A nanobody against a Brassicaceae MATH domain

The surface covered by this nanobody was a patch of β-strands and adjoining loops on a MATH domain-containing protein from the Brassicaceae. The strands offered aromatic side chains interspersed with glycines, while the loops carried mostly charged and polar residues.

Target sequence: MVLKVYPNGDGVGVGNSLSLYLLSESNEKDYVRAKLRVLNQVPSNNVEKQVEGWPNAAENGWGFEKFIPLADLKDASKGFVVEDLLEVEVEIIAFSKTDSF

Starting nanobody: EVQLVESGGGLVQPGGSLRLSCAASGRTSSILDVGWFRQAPGQEREFVALIDWSGGSTDYSDSAKGRFTISRDNAKNTVYLQMNSLKPEDTGVYFCAAQLRGDRPHLYWGQGTQVTVSS

Co-folded model of the target and the binder:
Amino acid sequence: MVLKVYPNGDGVGVGNSLSLYLLSESNEKDYVRAKLRVLNQVPSNNVEKQVEGWPNAAENGWGFEKFIPLADLKDASKGFVVEDLLEVEVEIIAFSKTDSF
Amino acid sequence: EVQLVESGGGLVQPGGSLRLSCAASGRTSSILDVGWFRQAPGQEREFVALIDWSGGSTDYSDSAKGRFTISRDNAKNTVYLQMNSLKPEDTGVYFCAAQLRGDRPHLYWGQGTQVTVSS
């Protein structure tokens, strides 16, 4: 499992939002429940969204085209970009490999 | 939107069998996958089995394979879970869930059906 970040957006998010996706490294349909985050220097201000289902490598859109507005990232007073660094994070809540029969 | 209704749960002795049903209505033409999950008291939901709605390929958790069989009847918009050789550790609420085309990272859940395996 890897995160894929589009800092200037993907799909309907292009030019407006950061897009954030959870990508499977295999074609198997593994069950995943996870939380995706864009981190803030004040942890209570992190932007967090949950994903649940069966991601796979062929579905690059398994995530959010509009995760967080670019305007918020560009506004230094909002606390997301610190020293020109933006941090993203995934927390795996549940994971199950599937076996075909 | 899709609605899912489970049925077929009940009380059964160890070694017994049950067949659960998951009836789907609404936007059923958009369903990609239907899975079964279970939740024991005080535990997180656990994946049990998955079926590809149109192609019929199936996948199982380690705890389910060899004992449980998932199947579908698309004419009735219904998915089944045949559970054989039931054990007390299979006790829990069983939920079906559907992943739809275009509805990213969201599952549509049924209300659940109770399965109790005890002597």

All structures and binding effects described here came from computation, and none was measured. Residues are numbered sequentially along each chain, without an antibody numbering scheme. Every substitution was made in the nanobody, and each mutant was built on and compared with the template, the best design up to that point. The starting nanobody had no reliably modelled binding mode.

1. In terms of predicted binding, D59Y in CDR2 with P105S in CDR3 was an improvement over the starting design. A defined complex appeared, with Y59 lying against target K29, T98, D99 and S100. S105 touched target F64 and made a main-chain hydrogen bond with target E52. Replacing proline frees a backbone NH, which may have allowed this pairing, although either substitution could have driven the gain. This mutant became the template.

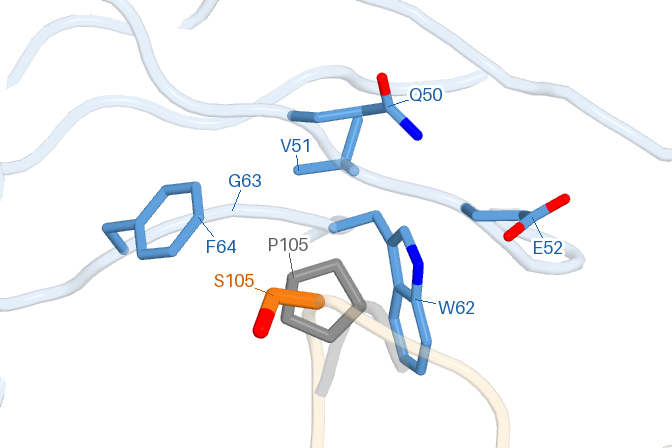
P105S beside target V51, E52, G63 and F64, with the old side chain gray, the new one orange and target residues blue. Throughout, dashed lines are the polar contacts of just the one model drawn; the discussion ignores those that don't recur across predictions.

2. The R104K substitution in CDR3 was neutral with respect to predicted affinity. The arginine had rested on target Y21 and W62 and hydrogen-bonded to the backbone of N60, G61 and G63. Lysine kept the N60 bond, lay along G61 and W62, and formed a salt bridge with target E59. The new ion pair perhaps offset the lost bonds, and the template stayed unchanged.

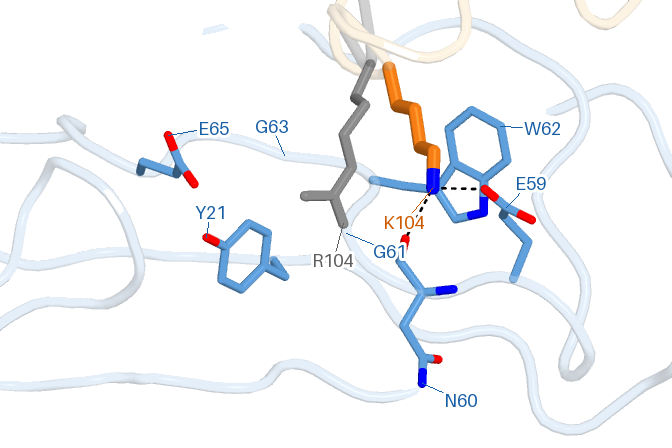
R104K near target Y21, E59, N60 and W62.

3. Under D33R in CDR1 and Y59D, computed affinity hardly moved. Binder position 33 exchanged its salt bridge with target K29 for a like-charge approach, and D59 sat near the equally acidic target E28. Both changes looked unfavorable, but binder D52 took over the bridge to K29, which may have compensated. Neither substitution was kept.

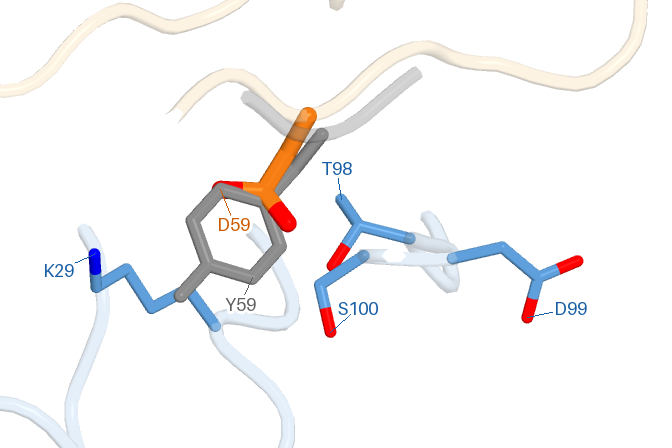
Y59D beside target K29, T98, D99 and S100.

4. For predicted binding, G35D in CDR1 was a step backward. The glycine had only grazed target W54, and the mutant gave no dependable pose. There was probably little room beside the indole, and little to stabilize a buried carboxylate.

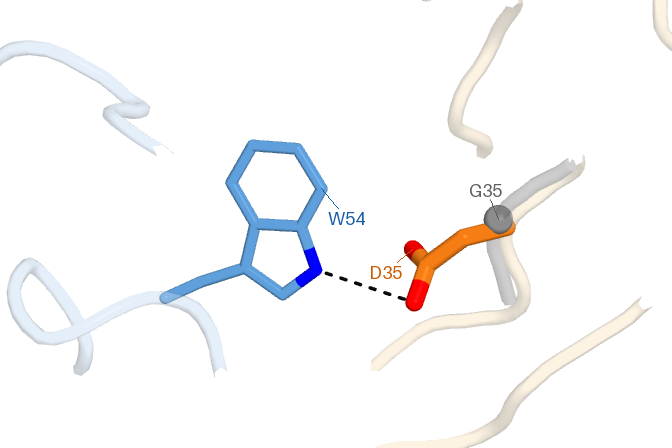
G35D and target W54.

5. Together, L50D in CDR2 and R104V reduced modelled affinity. L50 had touched target K29 and W54, and aspartate kept the W54 contact while forming a salt bridge with K29. V104 still met target W62 but lost the arginine's backbone hydrogen bonds, and binder S105 shifted away from target F64. The added ion pair apparently did not cover the losses, though the blame could not be apportioned.

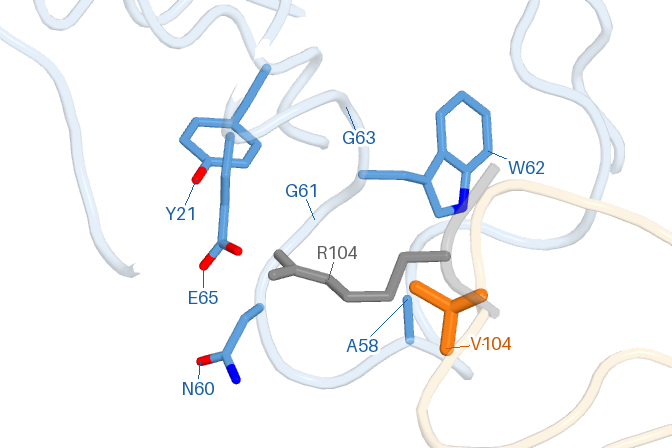
R104V near target Y21, N60, G61, W62 and G63.

6. Under S105N, predicted affinity moved upward. Asparagine preserved the main-chain bond to target E52 and the contact with F64, then added contacts with V51 and G63 and a hydrogen bond to the G63 backbone. A short amide seemed well suited to a site where glycine leaves the target's main chain exposed. Binder Q99 and R104 each gave up a hydrogen bond, but N105 entered the template.

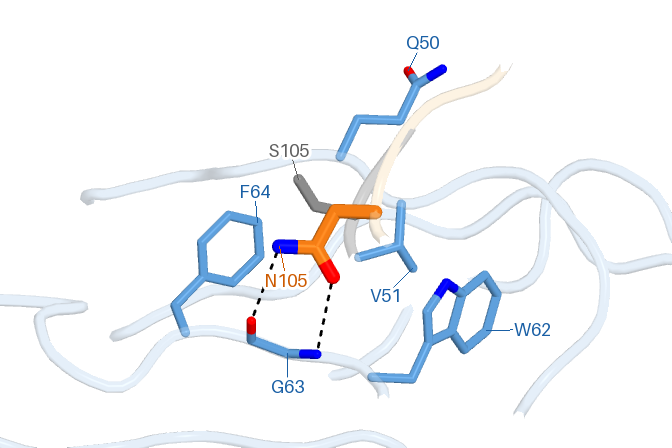
S105N among target V51, W62, G63 and F64.

7. A97V in CDR3 with N105Q was a large step backward in computed binding. Valine pressed more fully against target W54 than alanine had. Glutamine kept the bonds to target E52 and G63 but no longer nestled against V51 and G63, and binder F47 lost target Y31. Extra bulk at either position may have displaced the nanobody, and new hydrogen bonds elsewhere in CDR3 did not rescue it.

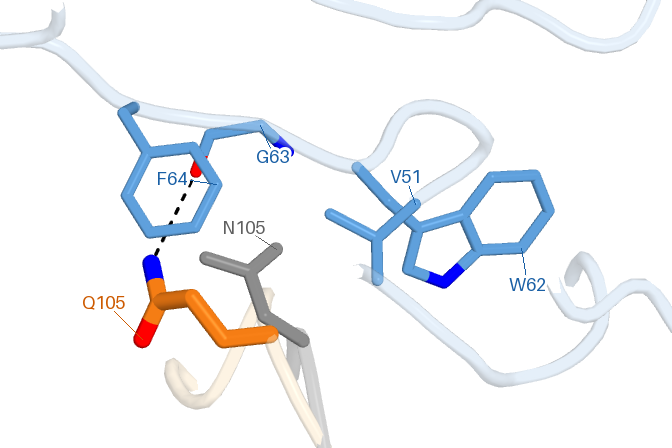
N105Q beside target V51, G63 and F64.

8. The CDR2 substitutions D52T and Y59R enhanced predicted affinity. Binder position 52 only brushed target K29, before and after. R59 retained the tyrosine's contacts with target T98 and D99 and added a salt bridge with E28. Elsewhere, binder R104 paired with target E59, and binder Q99 regained a hydrogen bond to the backbone of target W54. Arginine plausibly suited these acidic loops, although its effect was not isolated. Both substitutions were carried forward.

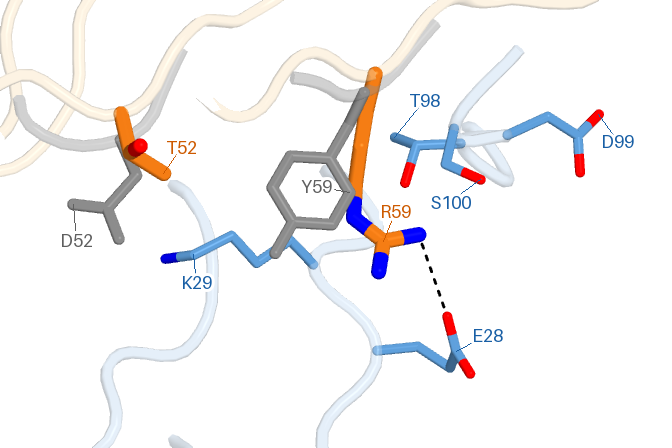
Y59R and D52T, with target E28, K29, T98 and D99.

9. Under R59D and N105G, modelled affinity fell sharply. D59 touched target K29 and T98 but lost the bridge to E28. G105 kept only the main-chain bond to target E52, with no side chain to fill the space by V51, G63 and F64. Both losses probably mattered.

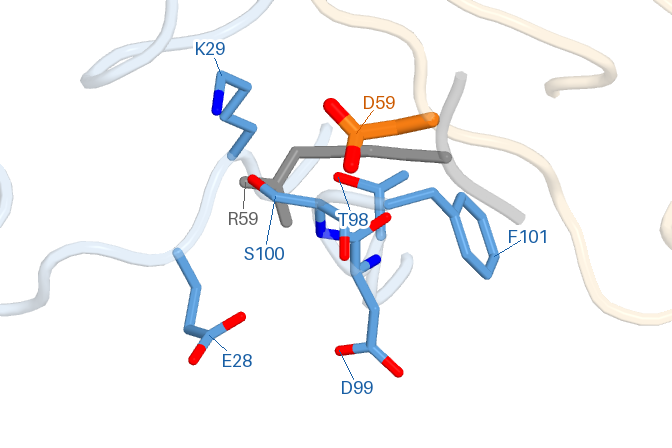
R59D near target E28, K29, T98 and D99.

10. In predicted binding, R104F with N105L fell short of the template. Phenylalanine lay against target E59, G61 and W62 but could not form the salt bridge. Leucine, close to asparagine in size, still touched target G63 and F64, yet lost V51 and the hydrogen bond to G63. Nonpolar contact seemed an inadequate replacement for these polar interactions.

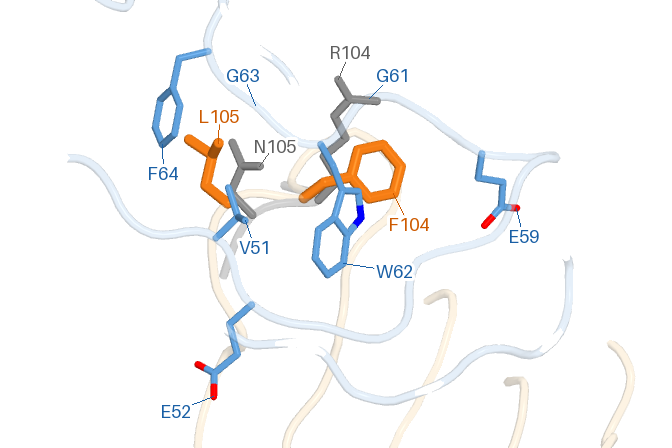
R104F and N105L near target E59, W62, G63 and F64.

11. Q99K in CDR3 with N105G greatly reduced computed affinity. Binder Q99 had rested on target W54 and bonded to its backbone, whereas lysine made only glancing contact. This time G105 lost even the main-chain bond to target E52. Binder R104 also left target E59 and binder L107 left W54, suggesting that CDR3 had loosened as a whole, despite some new CDR1 contacts.

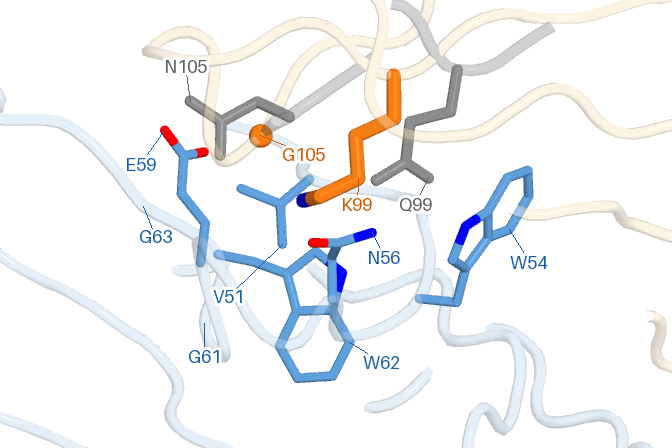
Q99K and N105G near target V51, W54, E59 and G63.

12. Under D33S and R104Y, predicted affinity dropped steeply. Serine gained a hydrogen bond to target W54 and tyrosine still touched target E59, but the salt bridges to target K29 and E59 were both gone. Losing them together may have explained the size of the drop.

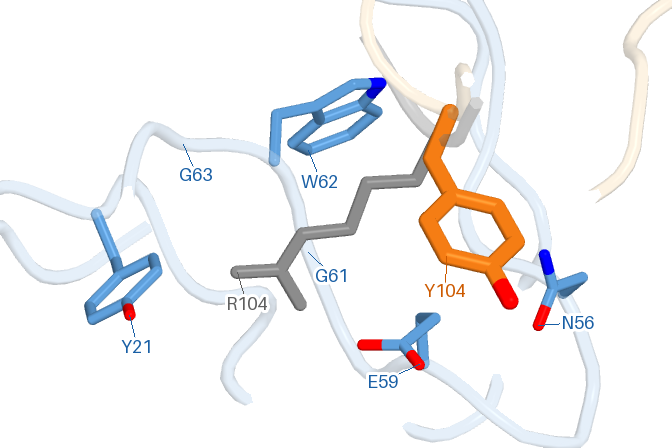
R104Y near target N56, E59 and W62.

13. D33G with T52N was a major setback for modelled binding. Glycine abandoned the bridge to target K29 and scarcely reached W54. Binder N52 and Q99 gained hydrogen bonds to W54, but binder F47 withdrew from target W54 and T98, and binder L50 from K29. The new bonds apparently could not make up for the looser fit.

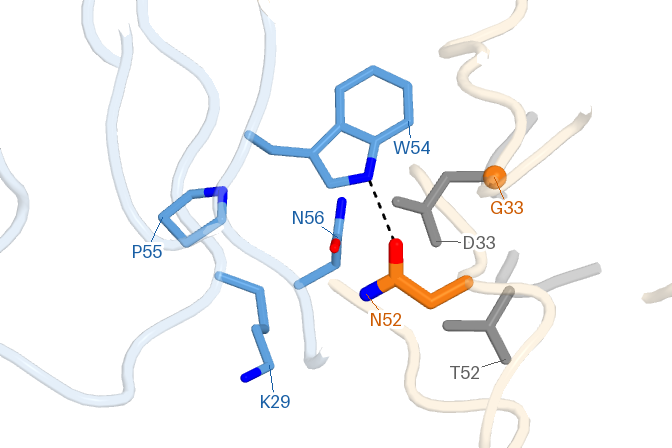
D33G and T52N beside target K29 and W54.

14. The N105S substitution strongly reduced predicted affinity. Serine kept the main-chain bond to target E52 and the F64 contact but lost V51 and G63. Binder R104 moved toward the backbone of target G61 and G63, giving up its bridge to E59. As a lone reversal of mutant 6, this confirmed the computed preference for asparagine and suggested that it also helped position its neighbor.

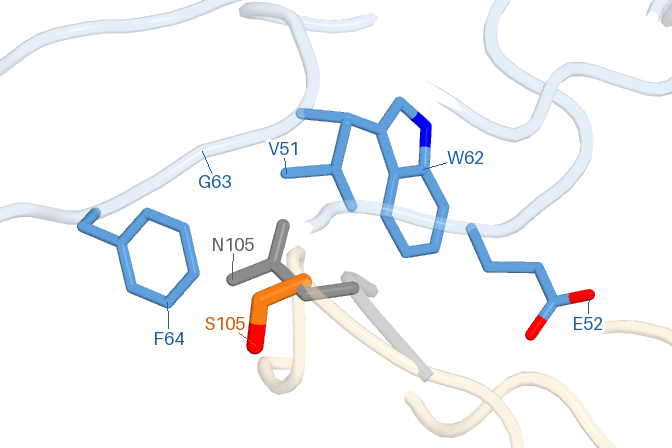
N105S beside target V51, E52, G63 and F64.

15. Under D33E and G35R, computed affinity moved far downward. No trustworthy pose remained, so there were no new contacts to interpret. Glutamate preserved the charge that had faced target K29, making arginine, crowded beside target W54, the likelier culprit. That reading was unproven but agreed with G35D.

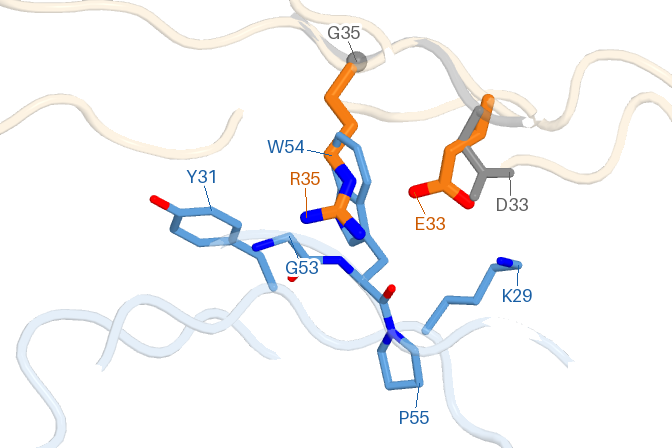
D33E and G35R laid onto the template's pose, near target K29, Y31 and W54.

16. In terms of predicted binding, R59D with R104P was a step down from the template. D59 hydrogen-bonded to target S100, and the backbone of P104 bonded to target W62. The salt bridges to target E28 and E59 were lost, however, and probably outweighed these gains.

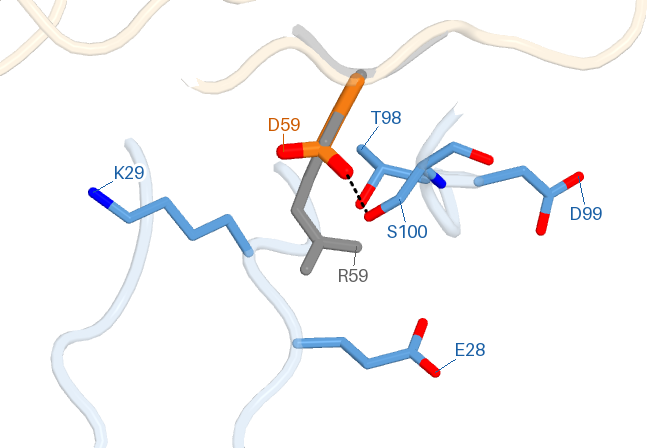
R59D near target E28, T98, D99 and S100.

The best design overall was mutant 8, which differed from the start by D52T, D59R and P105N. Its predicted binding was far better than that of the starting nanobody, and its interface was modelled with moderate confidence.

Final nanobody: EVQLVESGGGLVQPGGSLRLSCAASGRTSSILDVGWFRQAPGQEREFVALITWSGGSTRYSDSAKGRFTISRDNAKNTVYLQMNSLKPEDTGVYFCAAQLRGDRNHLYWGQGTQVTVSS

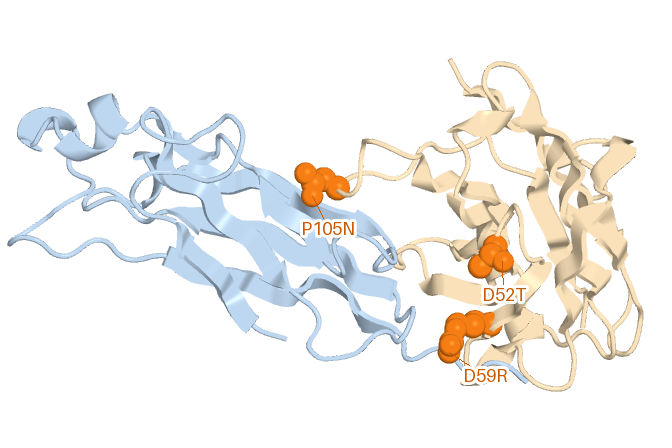
The whole final complex, with the target pale blue, the nanobody pale orange and the side chains that differ from the start as orange spheres.

The predictions favored a binder that surrounded target W54 and paired CDR3 with the target's exposed backbone. Binder F37, F47, L50 and L107 supplied hydrophobic contact with W54, while binder Q99 bonded to its main chain. The clearest preference was for asparagine at binder position 105, fitted against target V51, G63 and F64 and hydrogen-bonded to the backbone of E52 and G63.

Around this center, the models favored complementary charges: binder D33 against target K29, binder R59 against target E28, and binder R104 against target E59. These assignments were less certain, since they rested mostly on paired substitutions, and an earlier template had tolerated both R104K and the D33R, Y59D combination. The framework added salt bridges from binder E44 to target R33 and from binder K65 to target D99, though these positions were never varied.

The predictions argued against replacing binder G35 with a charged side chain, shrinking N105, or trading several salt bridges for uncharged contacts. Mutants with a longer or nonpolar residue at binder position 105 also fared worse, though each carried a second substitution.